# Antibody Fv variants against a Burkholderiaceae anti-anti-sigma factor

The target is the anti-anti-sigma regulatory factor (antagonist of anti-sigma factor) from Burkholderiaceae.

Target sequence: MTTAITVPIDIPMTIYHAAELKDVLLASIEEATHVRFDLSAVSEIDCAGAQLLFAARRSADERRHACEFVAASEGLRATLTLLGLGGMLAGGDSSAAVVPELERATS

Starting Fv, numbered sequentially along each of its heavy and light chains: VH: QVQLVQSGAEVKKPGASVKVSCKASGYSIKGFVTNWVRQAPGQGLEWMGDIISYRGETQYDKKFQGRVTMTRDTSISTAYMELSRLRSDDTAVYYCARRIHYDDSGLGFNVWGQGTTVTVSS VL: DIQMTQSPSFLSASVGDRVTITCRASQGIDDDLAWYQQKPEKAPKRLIYAADTLQSGVPSRFSGSGSGTEFTLTISSLQPEDFATYYCQQYYSSLLTFGQGTKLEIK

Folding the sequences together gives this model.
Amino acid sequence: MTTAITVPIDIPMTIYHAAELKDVLLASIEEATHVRFDLSAVSEIDCAGAQLLFAARRSADERRHACEFVAASEGLRATLTLLGLGGMLAGGDSSAAVVPELERATS
Amino acid sequence: QVQLVQSGAEVKKPGASVKVSCKASGYSIKGFVTNWVRQAPGQGLEWMGDIISYRGETQYDKKFQGRVTMTRDTSISTAYMELSRLRSDDTAVYYCARRIHYDDSGLGFNVWGQGTTVTVSS
Amino acid sequence: DIQMTQSPSFLSASVGDRVTITCRASQGIDDDLAWYQQKPEKAPKRLIYAADTLQSGVPSRFSGSGSGTEFTLTISSLQPEDFATYYCQQYYSSLLTFGQGTKLEIK
Repeated sequence: MTTAITVPIDIPMTIYHAAELKDVLLASIEEATHVRFDLSAVSEIDCAGAQLLFAARRSADERRHACEFVAASEGLRATLTLLGLGGMLAGGDSSAAVVPELERATS
Repeated sequence: QVQLVQSGAEVKKPGASVKVSCKASGYSIKGFVTNWVRQAPGQGLEWMGDIISYRGETQYDKKFQGRVTMTRDTSISTAYMELSRLRSDDTAVYYCARRIHYDDSGLGFNVWGQGTTVTVSS
Repeated sequence: DIQMTQSPSFLSASVGDRVTITCRASQGIDDDLAWYQQKPEKAPKRLIYAADTLQSGVPSRFSGSGSGTEFTLTISSLQPEDFATYYCQQYYSSLLTFGQGTKLEIK
């Protein structure tokens, strides 16, 4: 039985909050085998925040846990797309695609 | 590595207040929810309430509403629980516990403080 | 409030025995249930979450089952370190509640 949790990110995804954001992401991935990070409240992201999303995905993969990023605003999606990370925002249902532009994914 | 370290034992008289601290080591509390649970001698676990550290929003069990105040200082990664108008039946061990902030429900508590004994006696 | 009722409140058993502890919710809570072990003068330790998911580092002799209103914690072959008090906890509601506890003693 796979247990999924939804974790809202209500911390700005910027260099100024990187330590706190990292702590939340890692704790969530450690505590559950399937984590859905809800980005609907995220209004700011910079390169540090984007790198933490990638690192979180990598950390989940190392643990063989599932990690999804959902409900991103259009502006946030646009920013991540400019950074080459737009594929990380797939919807997260059973048909969700993983597009790890910074890592080599297989099926 | 990840620990919650609580303040030391307290002896109080009825009518006084007590403030217990809970300091996070190995992580910042800012993105988490701190829960408070107490256990009277020989009794079970009783949830008192929680605080979302980033926003400072609190939720208290109705039994403690009006007597309990939960706060935090994110700059020193410390949460606090203050219980006022103490009675002898408030004698208990008080625990803090970490929960990740979830949209729906959490997964219970995986990280606990060591507990703080509060004795209320005349 | 959701009431959690454990049975038995007290259980005496020998090393090697199979023991079963039951927890009943006053209303349906899906699988939003955790089991804790507490030894004297120690903080509780989470054993199981999501009714049947074993916490990392917890021995496989512990198992959980159930959903809705009836839940079971099973220890397949008791070890000396398993003598403790066990609590269930629902987290379906934001107002969390614990069962009254089951004290497991050596016979």

All structures and outcomes here are computed predictions, and none has been tested by experiment.

(1) Compared with the starting sequence, the variant carrying heavy Tyr102 to Gly shows a gain in predicted affinity. In CDR-H3, the tyrosine lies against target Ile5 and Val7 and hydrogen-bonds to target Glu31, whereas glycine only grazes target Ile5, Thr6 and Pro8. The neighbouring heavy Asp103 leaves target Pro8 but also escapes the like charge of target Asp38, so relief of repulsion may outweigh the lost contacts. This variant becomes the parent sequence.

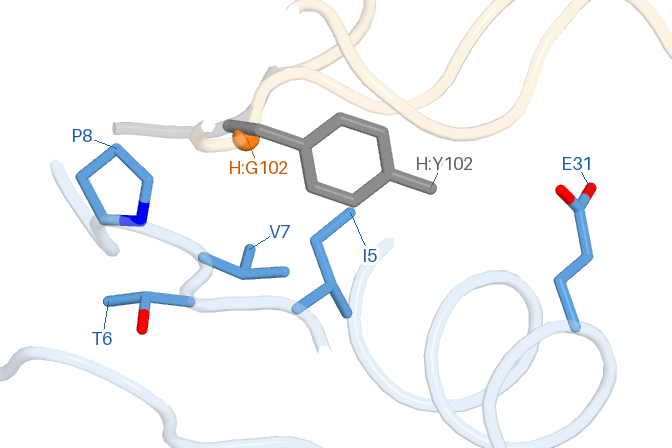
Heavy Tyr102 to Gly, with the old side chain in gray, the new residue in orange, and target Ile5, Thr6, Val7, Pro8 and Glu31 in blue. Only one of the repeated predictions is pictured each time, with dashes for its possible hydrogen bonds; the discussion ignores those that don't recur across predictions.

(2) Heavy Gly31 to Tyr is predicted to reduce binding. The CDR-H1 glycine sits lightly against target Ile11 and Val24. Tyrosine covers both, reaches target Glu20 and hydrogen-bonds to target Asp10. However, heavy Phe32 loses target Asp23 and Val24, and heavy Lys30 loses target Glu20, suggesting that the ring displaces its neighbours. The glycine stays.

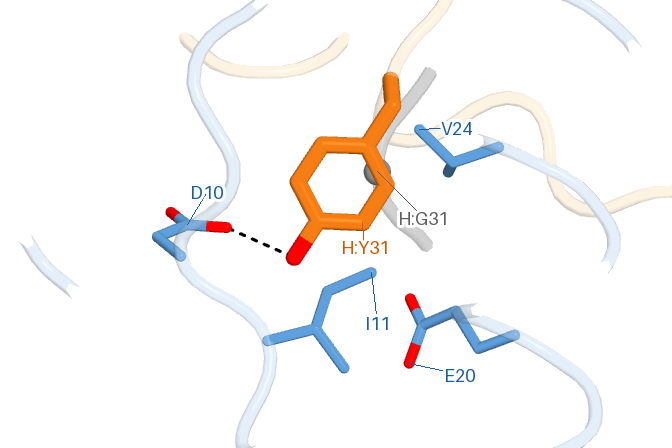
Heavy Gly31 to Tyr, beside target Asp10, Ile11, Glu20 and Val24.

(3) With heavy Ile100 to Val in place, predicted binding falls sharply. The CDR-H3 isoleucine rests against target Ser28 and Glu31. The variant cannot be placed reliably on the target, so its contacts are unknown. Valine is just one carbon smaller, which hints that a close fit matters here. The isoleucine is kept.

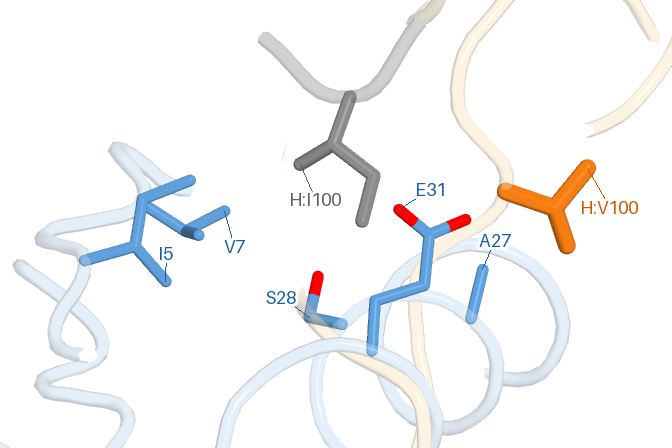
Heavy Ile100 to Val, laid onto the parent's pose, with target Ile5, Val7, Ala27, Ser28 and Glu31.

(4) The heavy Lys30 to Thr variant, modelled with the target, appears to be a much stronger binder. Lysine lies against target Glu20 without forming a salt bridge. Threonine keeps that contact, hydrogen-bonds to the same glutamate and meets target Ile11. Heavy Tyr54 also settles onto target Ile11 and Pro12, while target Glu31 trades a salt bridge with heavy Arg98 for a hydrogen bond with heavy Asn110. The shorter, uncharged side chain may let the loops seat more closely. This variant becomes the parent sequence.

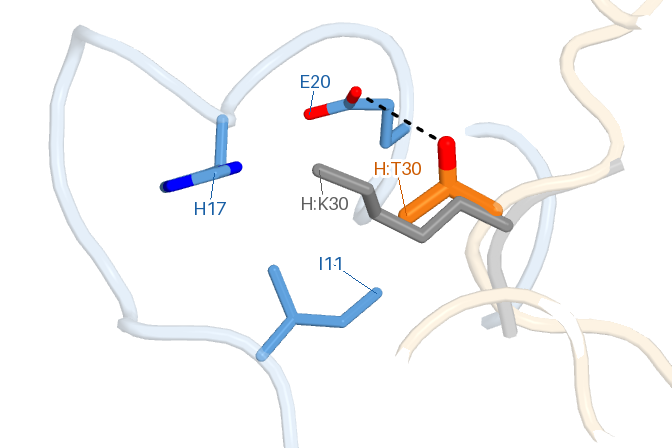
Heavy Lys30 to Thr, beside target Ile11, His17 and Glu20.

(5) With heavy Tyr54 to Lys, the target is predicted to be engaged far less well than by the parent sequence. The CDR-H2 tyrosine spans target Asp10, Ile11 and Pro12. Lysine instead forms salt bridges with target Asp10 and Glu20, while heavy Thr30 loses target Ile11 and its hydrogen bond to target Glu20. Ion pairs carry a desolvation cost and apparently cannot replace the ring's fit. The mutation is dropped.

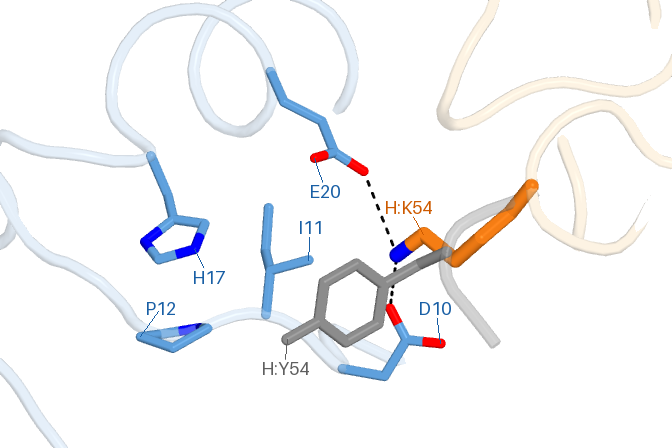
Heavy Tyr54 to Lys, beside target Asp10, Ile11, Pro12, His17 and Glu20.

(6) Heavy His101 to Arg is expected to strengthen the complex. Both residues lie against target Pro8, but the longer, positively charged arginine also forms a salt bridge with target Asp10. Elsewhere, target Arg104 pairs with heavy Asp50 and meets heavy Ile52, although it nears the like charge of heavy Arg99. Some contacts lapse, including that of heavy Tyr54 with target Pro12. The gain plausibly comes from adding a charge pair while preserving the position's own packing. This variant becomes the parent sequence.

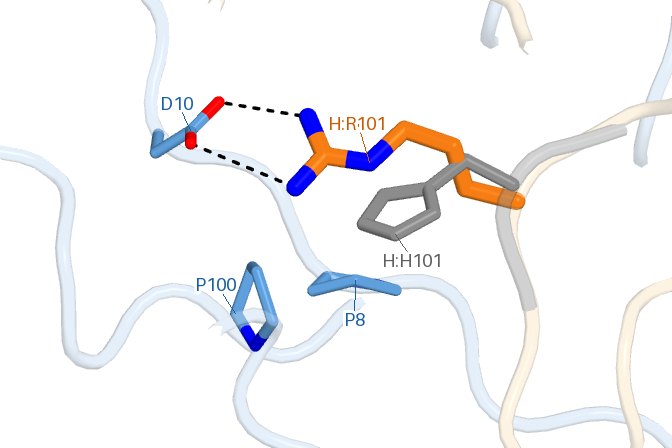
Heavy His101 to Arg, with the earlier binder laid onto the new pose, beside target Pro8, Asp10 and Pro100.

(7) Compared with the parent sequence, the variant carrying heavy Gly31 to Phe shows a large loss of predicted affinity. The ring presses on target Ile11, Glu20 and Val24, where glycine makes little contact. The binder moves, however, and target Glu20 loses both heavy Ser28 and its hydrogen bond with heavy Thr30. As with tyrosine, there seems to be too little room for a ring, and glycine is retained.

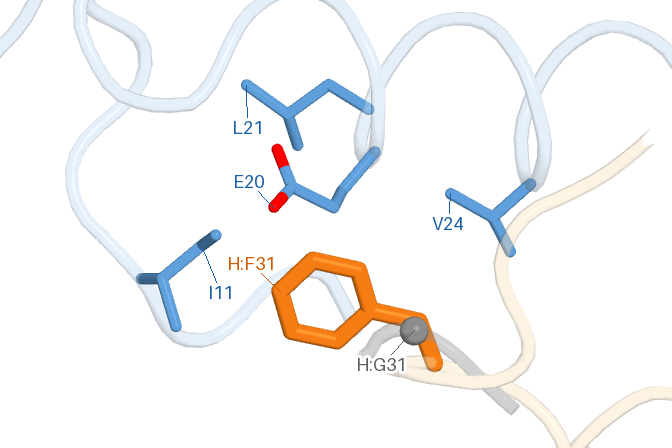
Heavy Gly31 to Phe, beside target Ile11, Glu20, Leu21 and Val24.

(8) For heavy Ile52 to Gly, the prediction is greatly reduced binding. Isoleucine lies against target Arg104, whereas glycine finds no lasting partner. The binder repositions, breaking the salt bridges from heavy Asp50 to target Arg104 and from heavy Arg55 to target Asp10. The branched side chain may brace CDR-H2 as well as touch the target, and it is kept.

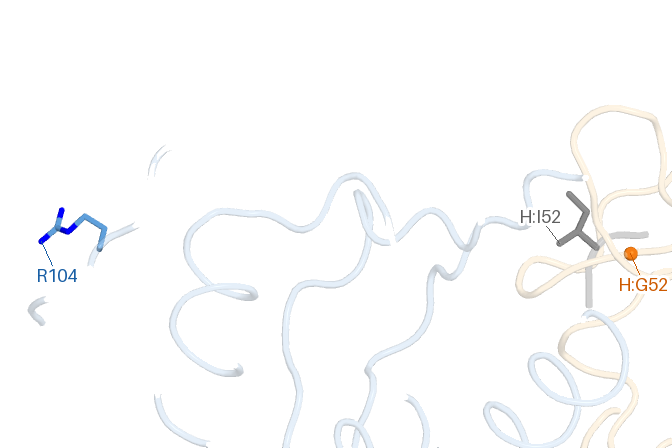
Heavy Ile52 to Gly, beside target Arg104.

(9) With light Ser94 to Ala in place, predicted binding stays about level. The CDR-L3 serine only brushes target Thr106 and Ser107, and alanine makes no consistent contact, so the hydroxyl probably contributes little. The parent sequence is unchanged.

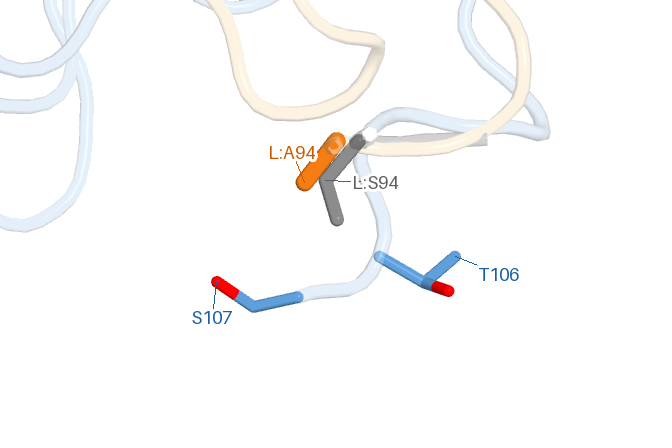
Light Ser94 to Ala, beside target Thr106 and Ser107.

(10) The heavy Glu57 to Gly variant is modelled as a much weaker binder. Glutamate scarcely reaches target Arg104, and glycine has no persistent contact, so direct interactions do not explain the loss. The binder changes position and heavy Ser28 leaves target Glu20, perhaps because glycine loosens CDR-H2. The glutamate stays.

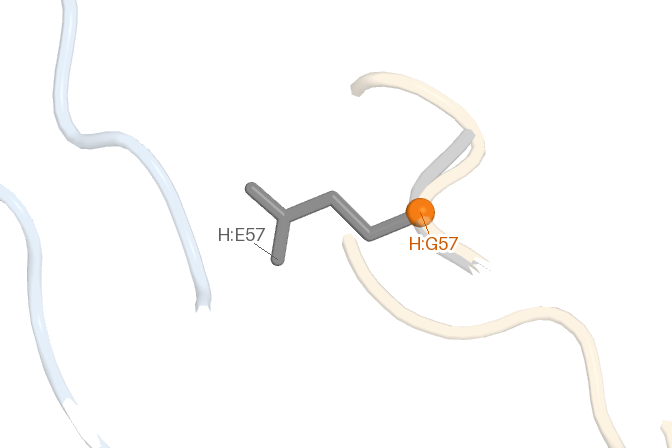
Heavy Glu57 to Gly, with the earlier binder laid onto the new pose and no target residue near enough to draw.

(11) With heavy Gly106 to Ser, the target is predicted to be engaged less well than by the parent sequence. Glycine skims target Ile5, and serine holds no contact. Target Arg104 also parts from heavy Asp50, Ile52 and Arg99. The cause is uncertain, but CDR-H3 may favor a backbone shape that glycine adopts more easily. The mutation is dropped.

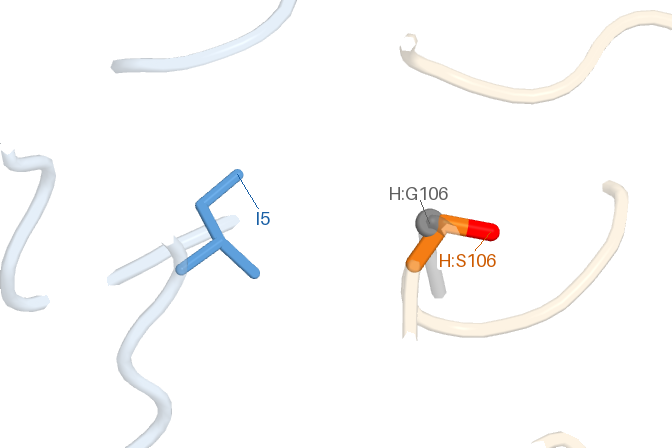
Heavy Gly106 to Ser, beside target Ile5.

(12) Heavy Ser28 to His is expected to leave the complex about as stable as before. Both residues touch target Glu20 and hydrogen-bond through their backbone to target Asp23. Histidine adds contact with target Ala19 and a side-chain hydrogen bond to target Asp23, which may merely repay the cost of displacing water. The parent sequence keeps serine.

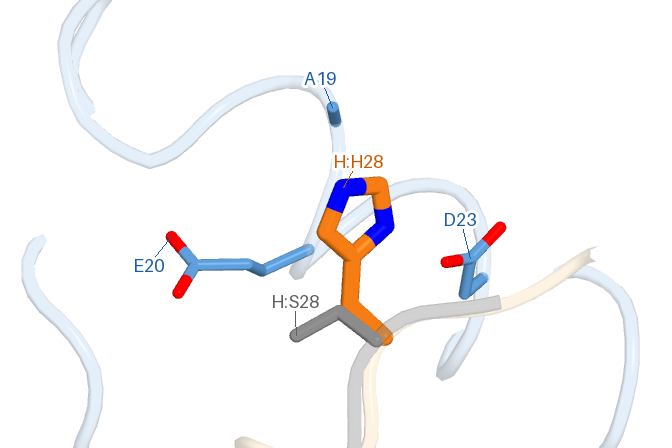
Heavy Ser28 to His, beside target Ala19, Glu20 and Asp23.

(13) Compared with the parent sequence, the variant carrying heavy Thr30 to Leu shows essentially no change in predicted affinity. Leucine gives up the hydrogen bond to target Glu20 but lies against that residue and target Ile11. Nonpolar contact can apparently replace the bond, so threonine's advantage over lysine may lie in being shorter and uncharged. The binder also shifts and releases target Arg104, suggesting that those contacts are dispensable. Threonine is retained.

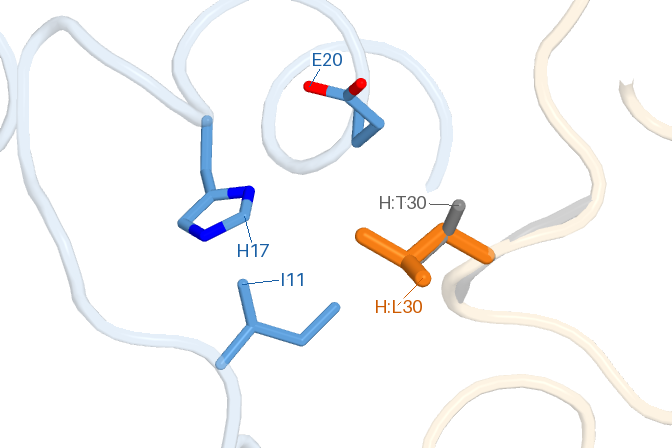
Heavy Thr30 to Leu, beside target Ile11, His17 and Glu20.

(14) Heavy Tyr54 to Trp is predicted to reduce binding greatly. In the current parent sequence, tyrosine rests on target Asp10 and Ile11, whereas tryptophan covers target Ile11, Pro12 and His17. Target Glu20 loses heavy Ser28 and its hydrogen bond with heavy Thr30, just as with lysine here. Tyrosine thus seems to fit without disturbing CDR-H1, and it stays.

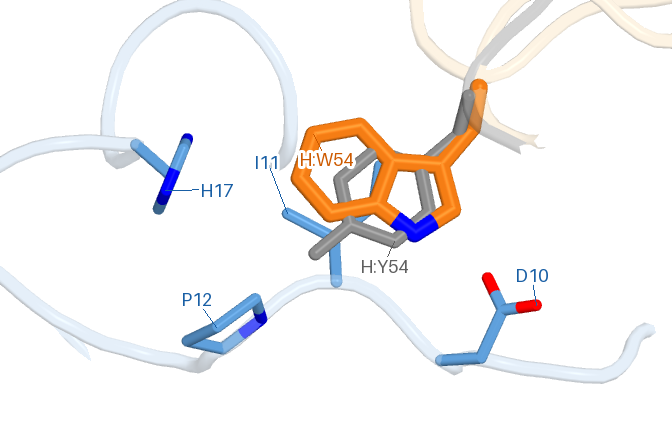
Heavy Tyr54 to Trp, beside target Asp10, Ile11, Pro12 and His17.

(15) With heavy Gly31 to Tyr placed in a parent sequence that now carries heavy Thr30 and Arg101, predicted binding falls steeply. Tyrosine turns glycine's light touch on target Ile11 and Val24 into firm contact, but the binder moves. Heavy Ser28 leaves target Glu20, and the hydrogen bond from heavy Thr30 breaks. Crowding again seems the likely cause, and the mutation is dropped.

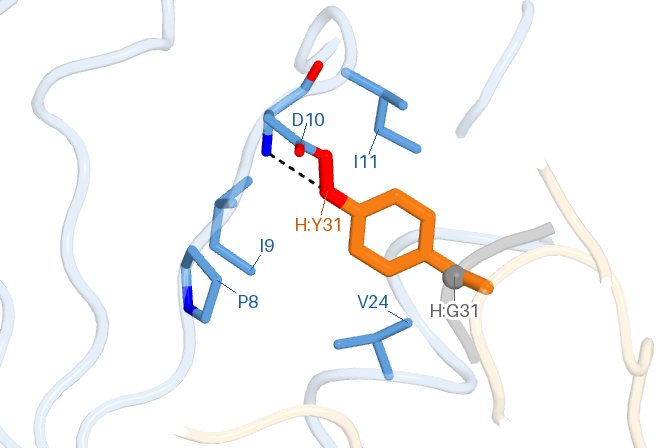
Heavy Gly31 to Tyr, beside target Pro8, Ile9, Asp10, Ile11 and Val24.

The best design is variant 6, which combines heavy Tyr102 to Gly, Lys30 to Thr and His101 to Arg. It is predicted to bind far better than the starting Fv, and its interface is modelled with confidence.

Final sequence: VH: QVQLVQSGAEVKKPGASVKVSCKASGYSITGFVTNWVRQAPGQGLEWMGDIISYRGETQYDKKFQGRVTMTRDTSISTAYMELSRLRSDDTAVYYCARRIRGDDSGLGFNVWGQGTTVTVSS VL: DIQMTQSPSFLSASVGDRVTITCRASQGIDDDLAWYQQKPEKAPKRLIYAADTLQSGVPSRFSGSGSGTEFTLTISSLQPEDFATYYCQQYYSSLLTFGQGTKLEIK

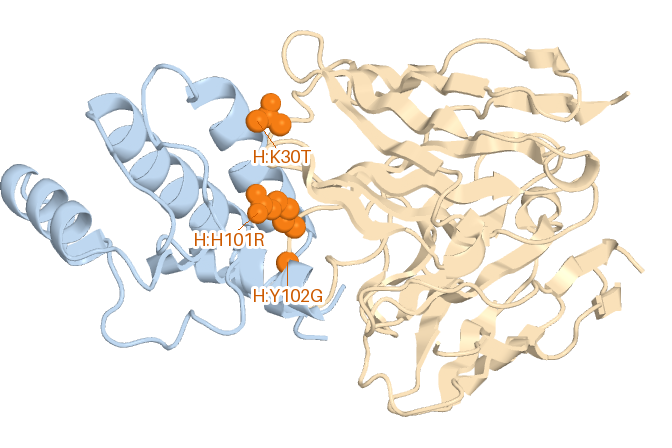
The final complex, with the target in pale blue, the binder in pale orange and the side chains that differ from the start as orange spheres.

The predictions favor an interface carried mainly by the heavy chain. Against the target helix from Glu20 to Glu31, they favor uncharged threonine or leucine at heavy 30, glycine at heavy 31 and isoleucine at heavy 100, alongside contacts from heavy Tyr27, Ser28 and Phe32. Around target Pro8, Asp10 and Ile11, they favor tyrosine at heavy 54 and arginine at heavy 101, which shares the aspartate with heavy Arg55. Glycine suits heavy 102 and 106, near the backbone pairing of heavy Asp103 with target Thr6. Light Arg46 and Tyr49 hold target Glu31, although no variant tests them.

The changes to avoid are aromatic rings at heavy 31, lysine at heavy 30, lysine or tryptophan at heavy 54, valine at heavy 100, and glycine at heavy 52 or 57. Added contacts at one position are a poor guide to predicted binding unless their effect on the neighbouring residues is weighed too.